# Mutating a nanobody against [Ribosomal protein uS5]-alanine N-acetyltransferase

The target is [Ribosomal protein uS5]-alanine N-acetyltransferase from Vibrionaceae.

Target sequence: MFHSIMQRSSTLKVDGLTVRLVTNKDARQIASYYQRNKQFLQPWEPLRDPAFFTVEGWERRLTQLAELHKHRLAYYFVIFMEGSEEVCGVINFSNLVRHPFYACHVGYSLDEKCQGKGIMRRALNAAIRWMFDVQQFHRVMAAYIPRNKRSAAVLKSAGFEQEGVAREYLLINGRWEDHILTARINPDWSQPSQ

Starting nanobody, numbered sequentially: EVQLVESGGGLVQAGGFLRLSCELRGSTSSNYIMAWFRQAPGKEREFVAGMLSGGSSMEFVKGRFTISRDNAKSTVYLQMSSLKPEDTAIYFCARLPPPGFFLLDDDVDYWGRGTQVTVSS

In silico complex, binder last:
Amino acid sequence: MFHSIMQRSSTLKVDGLTVRLVTNKDARQIASYYQRNKQFLQPWEPLRDPAFFTVEGWERRLTQLAELHKHRLAYYFVIFMEGSEEVCGVINFSNLVRHPFYACHVGYSLDEKCQGKGIMRRALNAAIRWMFDVQQFHRVMAAYIPRNKRSAAVLKSAGFEQEGVAREYLLINGRWEDHILTARINPDWSQPSQ
Amino acid sequence: EVQLVESGGGLVQAGGFLRLSCELRGSTSSNYIMAWFRQAPGKEREFVAGMLSGGSSMEFVKGRFTISRDNAKSTVYLQMSSLKPEDTAIYFCARLPPPGFFLLDDDVDYWGRGTQVTVSS
């Protein structure tokens, strides 16, 4: 088994998809993704400053994300369908805590046009395996608004199990929304030697 | 209204120590992340350390800076050791919403006013 010989690639090839960490060159594509999907995502996400939807705003965010990647404090992935140069989804890992928790939080979204094709399930599985196998996390956590049936289905299909309810968790569109708390556990976790 | 008040900054020799304090004032949910960011002249603000509601911490400057808190005083601390001239910056206390957000300046709910740390060579 060669998994310990060299750094594993952060570009993941998954049946018809490429899932990779963002780079500074991705600002236009990511801004375009959020511009196209603003109305579709708005019911489920906190309000964003206008700069979040601009190329210049993403240039600044990607500069900061590059530092976070370098210091292993966050990982932000983009999803491409085979044959397309458009970002069709995002997967982000945040709140990375190592010893003794070895846990993090995952957020994700998928382009409205890409729904119903198993894309997020496949992409999320690949990204989580990377977090388990390469970053040696034990636990990945996610939360969703109870009426968001799409997220519930995605998380269930990706092996997440419910652990509780966080009452009035986030302010979204003027309402404090409850969230279902879920987690996926790495069955193959072993203590990092370093 | 939520207010974050930093203190403890100042001038220190390289290799020295400082402890920054941030007092949280106002009613808030207990389910939030407290963090320190810093901004050197001409640079963007960058994450330094964060503490999850369960007491787990995340540290940018591994091994030299430690975040802690005293719930009785509604205060979080940044213990800074082995300070280097490159640590010279304004240090800001920050509160972020519950997990699912990145540790980016755009994701912060509330900022403190900042406290200057200057490390001489």

All structures and effects described here come from computation, and none from experiment.

## Pro98Leu

Q: What does Pro98Leu do in the nanobody's CDR3?

A: The modelled interface deteriorates sharply, so the starting design remains the incumbent. Pro98 rests against target Tyr169 and Leu170, whereas the mutant has no reliable placement. Leucine may be too bulky here.

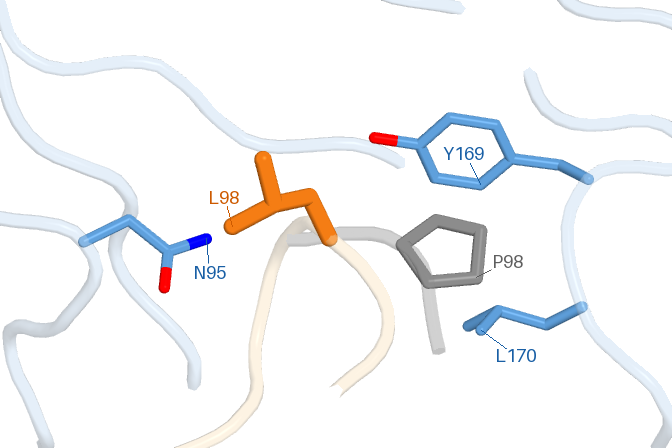
Pro98Leu beside target Asn95, Tyr169 and Leu170, with the old side chain gray, the new one orange and target residues blue. These views use one predicted model apiece and draw its polar contacts as dashes; some don't hold up in repeat predictions, and the text doesn't count them.

## Leu52Lys

Q: How does Leu52Lys fare in CDR2?

A: It is expected to hurt and is dropped. Leu52 lies against target Asn95, and with lysine the binding position becomes uncertain. Partly burying a charge is a plausible cost.

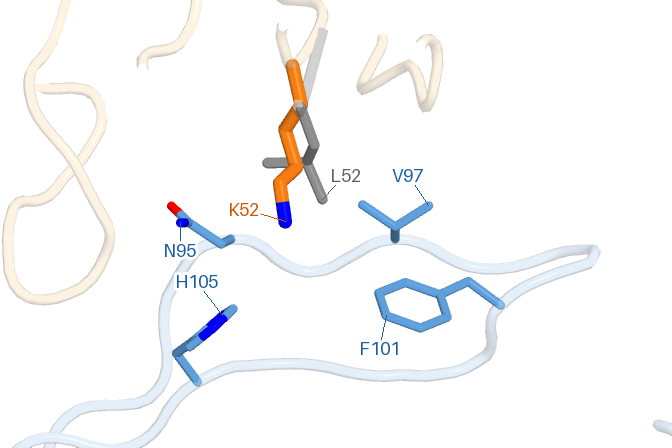
Leu52Lys with target Asn95, Val97, Phe101 and His105.

## Ser56Tyr

Q: What about Ser56Tyr, also in CDR2?

A: This mutant is expected to be a stronger binder and becomes the incumbent. Serine contacts only target Val97, while tyrosine also reaches target Pro100 and Phe101. Its broad ring probably suits this nonpolar loop. Binder Asn31 gains contact with target Tyr169 too.

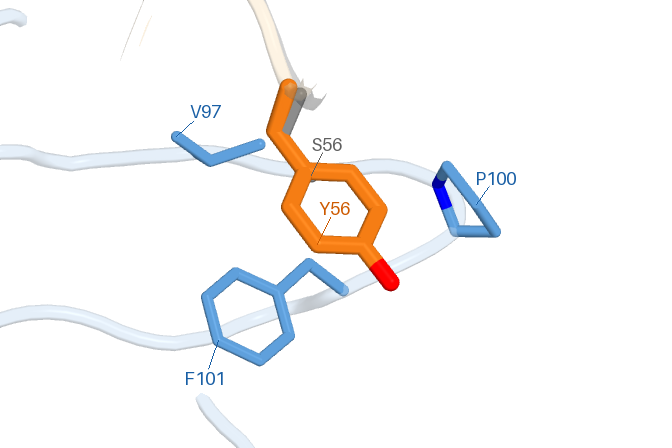
Ser56Tyr with target Val97, Pro100 and Phe101.

## Leu52Thr/Asp107Arg

Q: What happens when Leu52Thr in CDR2 accompanies Asp107Arg in CDR3?

A: The pair is expected to hurt badly and is discarded. No dependable pose remains. Asp107 forms salt bridges with target Arg48 and Arg61, which an arginine would likely repel. Threonine also shortens the side chain against target Asn95, so neither mutation can be singled out.

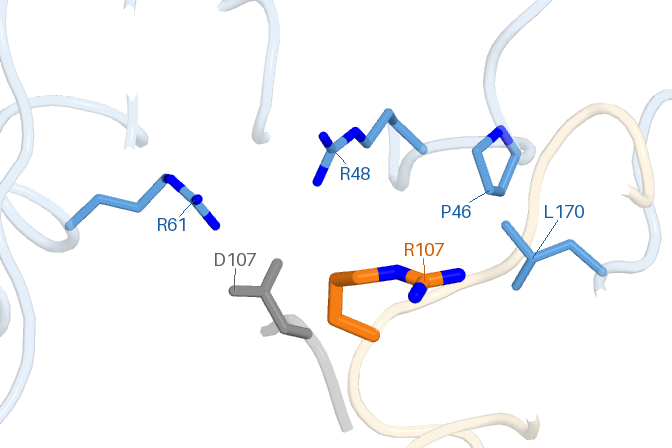
Asp107Arg, laid onto the earlier design's pose, with target Pro46, Arg48, Arg61 and Leu170.

## Phe102Leu/Asp105Ser

Q: How does CDR3 respond to Phe102Leu/Asp105Ser?

A: The modelled interface improves, and both mutations carry forward. Leu102 keeps phenylalanine's contacts with target Leu65 and Tyr76 but loses Ala74 and Asn92. Ser105 preserves the hydrogen bonds to target Gln64 while giving up a salt bridge to Arg60, as does binder Glu44.

Meanwhile, the backbone of binder Pro99 gains a hydrogen bond to target Tyr169. The smaller side chains may let the loop settle better, though their contributions cannot be separated.

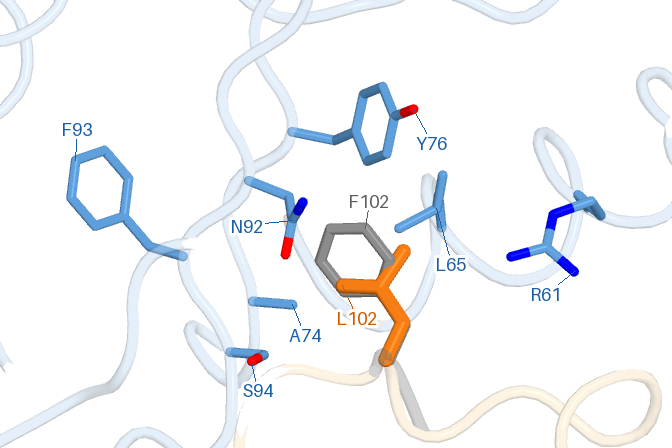
Phe102Leu among target residues including Leu65, Ala74, Tyr76 and Asn92.

## Phe101Gly

Q: What does Phe101Gly do to the nanobody's CDR3?

A: Predicted binding is essentially unchanged, and the incumbent stays. Phenylalanine contacts target Pro46 and Leu170 and makes a backbone hydrogen bond to Ser94; glycine merely grazes Ser94 and Asn95. Shifts elsewhere may compensate: binder Pro99 takes over Pro98's packing against target Tyr169 and Leu170, and binder Leu103 meets target Leu68.

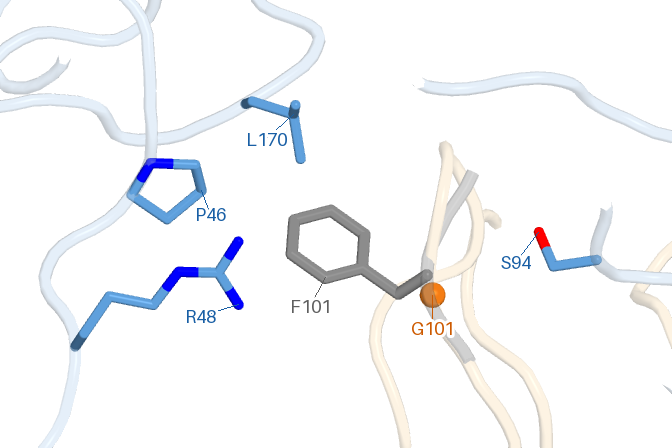
Phe101Gly with target Pro46, Arg48, Ser94 and Leu170.

## Leu104Asn

Q: How does Leu104Asn play out in CDR3?

A: The mutant is expected to be a much weaker binder and is set aside. Leu104 nestles against Arg61, Gln64 and Leu65 on a target helix, while the asparagine version finds no convincing pose. A polar amide probably cannot replace that hydrophobic packing.

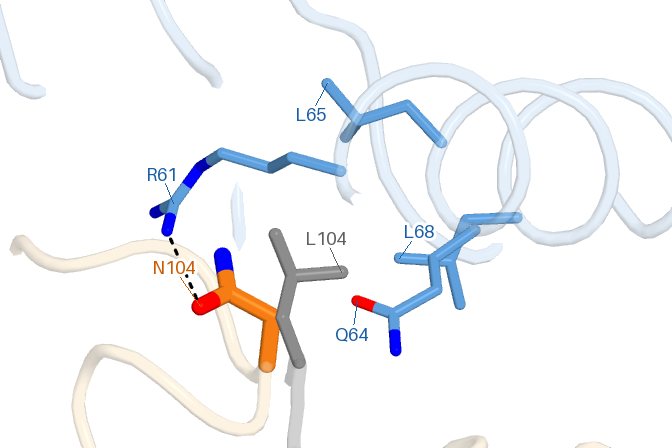
Leu104Asn with target Arg61, Gln64, Leu65 and Leu68.

## Ile33Ser/Asp106Lys

Q: What follows from Ile33Ser in CDR1 plus Asp106Lys in CDR3?

A: The modelled interface deteriorates severely, and neither is kept. The mutant cannot be placed reliably. Ile33 only brushes target Asn95, whereas Asp106 pairs with target Arg60. Charge reversal is therefore the likelier cause, although isoleucine could also support the nanobody's own loops.

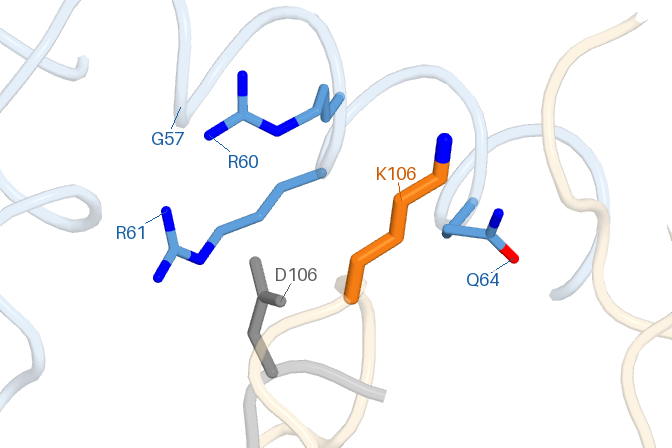
Asp106Lys with target Gly57, Arg60, Arg61 and Gln64.

## Gly54Asn/Met58Leu/Pro98Gly/Gly100Val

Q: What is the effect of Gly54Asn/Met58Leu in CDR2 together with Pro98Gly/Gly100Val in CDR3?

A: The combination is expected to help and becomes the incumbent. Val100 packs against target His105, where glycine offered a backbone hydrogen bond to Asn95. Asn54 lightly touches target Phe101, where glycine had no steady contact. Leu58 retains target Val97 but loses Asn95 and Leu96.

Gly98 largely withdraws from target Tyr169 and Leu170, and binder Pro99 now packs against Tyr169 instead of hydrogen-bonding to it. CDR3 appears to reseat itself, but no single mutation can take the credit.

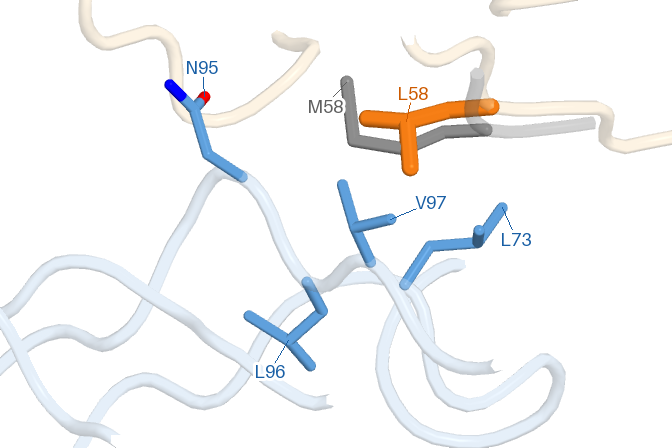
Met58Leu with target Leu73, Asn95, Leu96 and Val97.

## Asn31Ile/Tyr56Asn/Val100Ile/Leu104Tyr

Q: How does Asn31Ile/Tyr56Asn/Val100Ile/Leu104Tyr, spanning all three CDRs, compare?

A: It is expected to be a far weaker binder, with no trustworthy pose, so the incumbent holds. Asn31 only skims target Glu168 and Tyr169, but the other positions pack directly. Tyr56Asn removes the ring covering target Val97, Pro100 and Phe101, while Ile100 and Tyr104 add bulk at target His105 and the helix, respectively. Any of these could contribute.

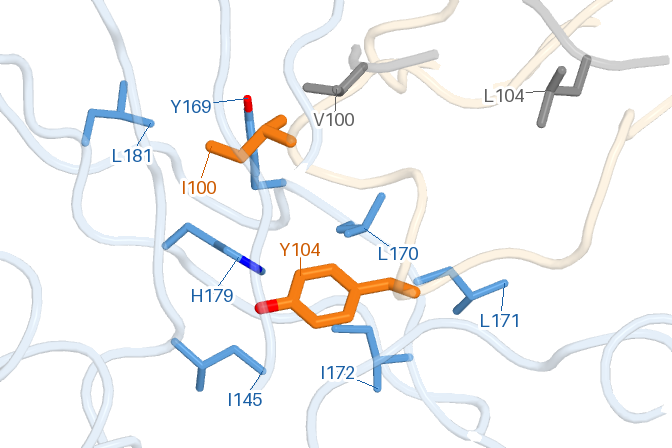
Leu104Tyr and Val100Ile, laid onto the earlier design's pose, with target residues including Tyr169, Leu170 and Leu181.

## Phe101Gly

Q: What does Phe101Gly do in the current CDR3?

A: The modelled interface improves, and the mutation is kept. In this incumbent, the phenylalanine has already lost its packing against target Pro46. Its remaining contact is a backbone hydrogen bond to target Asn95, which glycine preserves.

Shedding an idle ring may let the loop relax, though the contacts show no gain, and binder Glu44 leaves target Arg60. The earlier neutral result suggests that this mutation depends on its neighbours.

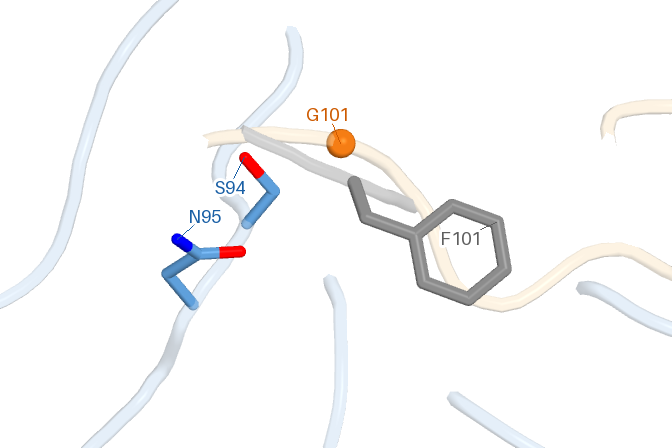
Phe101Gly with target Ser94 and Asn95.

## Pro99Trp

Q: What does a large ring bring to CDR3 in Pro99Trp?

A: It is expected to hurt and is not adopted. Proline packs against target Tyr169 and hydrogen-bonds through its backbone to Asn95; tryptophan contacts Pro46 and Leu170 instead. Binder Val100 also loses target His105, and binder Gly101 loses its bond to Asn95, suggesting a displaced loop.

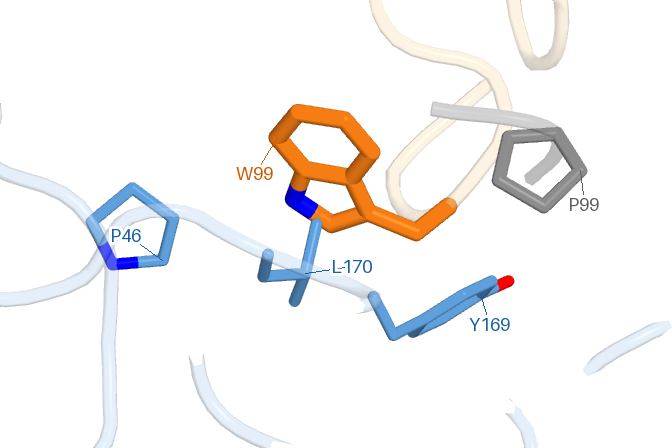
Pro99Trp, with the old binder laid onto the new pose, near target Pro46, Tyr169 and Leu170.

## Leu103Phe

Q: How does Leu103Phe affect CDR3?

A: The modelled interface is about the same, so leucine stays. Leu103 only grazes target Gln64, Leu68 and Leu73, and phenylalanine just brushes the first two. Neither seems to contribute much.

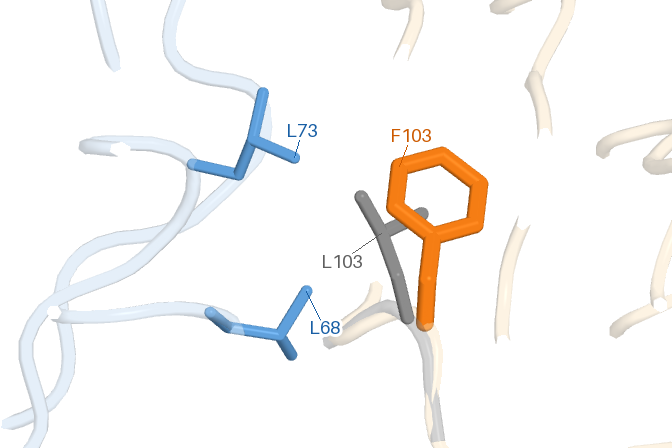
Leu103Phe with target Leu68 and Leu73.

## Leu52Asn

Q: What comes of Leu52Asn in CDR2?

A: A weaker binder is expected, and the incumbent stands. Asparagine gives up leucine's packing against target Asn95 and only skims Val97, although binder Val100 now reaches Asn95. Together with the lysine and threonine mutants, this suggests a preference for a hydrophobic side chain.

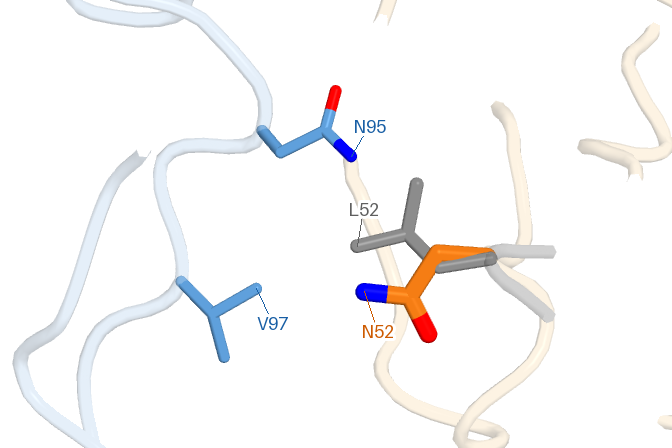
Leu52Asn with target Asn95 and Val97.

## Asp107Gly

Q: What happens to the CDR3 contacts with Asp107Gly?

A: The modelled interface deteriorates greatly, so aspartate stays. Its salt bridge to target Arg61 disappears, and glycine makes no lasting contact. Binder Asp106 switches from target Arg60 to Arg61. Apparently one aspartate cannot serve both arginines, though glycine may also loosen the loop.

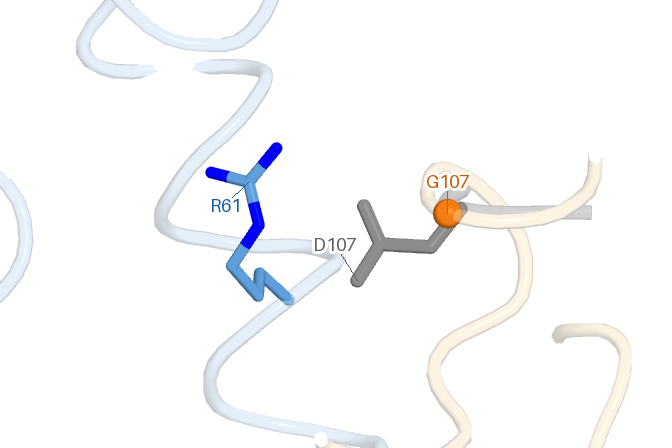
Asp107Gly with target Arg61.

## Tyr56Gly/Gly101Arg

Q: How does Tyr56Gly in CDR2 combine with Gly101Arg in CDR3?

A: The pair is expected to hurt and is dropped. Gly56 scarcely reaches target Val97 and loses target Pro100 and Phe101. Arg101 keeps the backbone hydrogen bond to target Asn95 but brings positive charge near Arg48. Lost packing and repulsion could both matter.

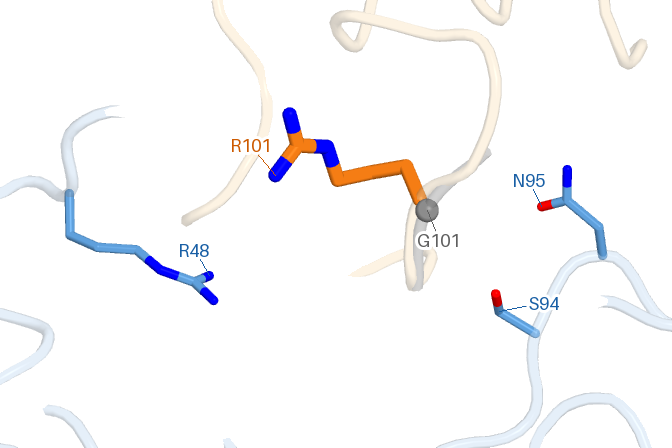
Gly101Arg with target Arg48, Ser94 and Asn95.

## Leu58Met

Q: What does restoring methionine to CDR2 with Leu58Met do?

A: It is expected to make little difference, and leucine remains. Methionine trades contact with target Val97 for Leu73, Asn95 and Leu96. Either hydrophobic side chain seems adequate, despite methionine's wider reach.

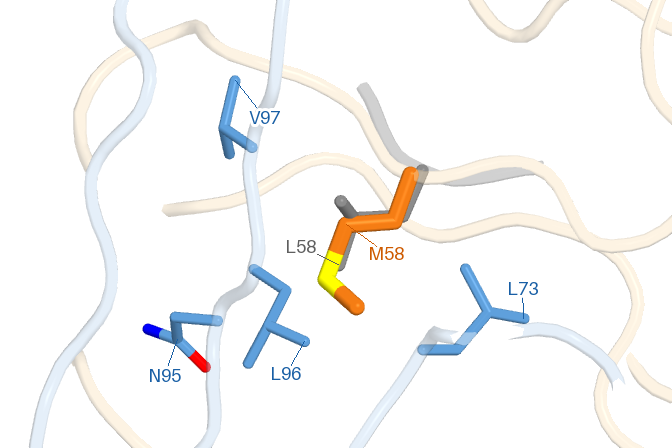
Leu58Met with target Leu73, Asn95, Leu96 and Val97.

## Pro99Phe

Q: How does the aromatic substitution Pro99Phe fare in CDR3?

A: The modelled interface deteriorates, and proline stays. Phenylalanine retains both the Asn95 hydrogen bond and the Tyr169 packing on the target. However, binder Val100, Gly101 and Leu102 lose target His105, Asn95 and Ser94, respectively. As with tryptophan, replacing the compact, rigid proline seems to unseat its neighbours.

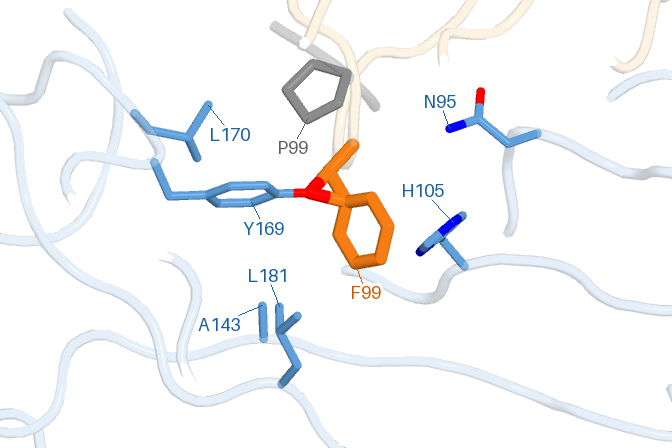
Pro99Phe among target residues including Asn95, His105, Tyr169 and Leu170.

## The resulting design

The best design overall carries Gly54Asn/Ser56Tyr/Met58Leu/Pro98Gly/Gly100Val/Phe101Gly/Phe102Leu/Asp105Ser. It has a confidently modelled interface and is expected to be a much stronger binder than the starting nanobody.

Final sequence: EVQLVESGGGLVQAGGFLRLSCELRGSTSSNYIMAWFRQAPGKEREFVAGMLSNGYSLEFVKGRFTISRDNAKSTVYLQMSSLKPEDTAIYFCARLPGPVGLLLSDDVDYWGRGTQVTVSS

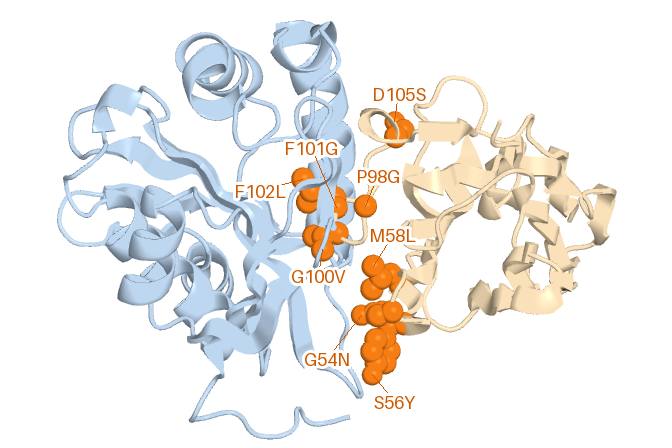
The whole final complex, with the target pale blue, the binder pale orange and side chains that differ from the start as orange spheres.

## What this target wants

Along the target's helix, the predictions favor binder Asp106 and Asp107 opposite Arg60 and Arg61, Leu104 against Arg61, Gln64 and Leu65, and a hydrogen-bonding residue such as Ser105 at Gln64.

In CDR2, they favor Tyr56 over target Val97, Pro100 and Phe101, Leu52 against Asn95, and leucine or methionine at 58. Framework Phe47 and Phe60 add packing around target Leu73 and His71, though neither was varied.

Within CDR3, they favor a compact turn: Pro99 and Gly101 bond through their backbones to target Asn95, Val100 meets His105, and Leu102 sits against Tyr76, Asn92 and Ser94.

The predictions argue against leucine at binder position 98, aromatic rings at 99, polar residues at 52 or 104, and removing the ring at 56 or the acid at 107. They also discourage positive charge near the target's arginines, though every such mutation came paired with another.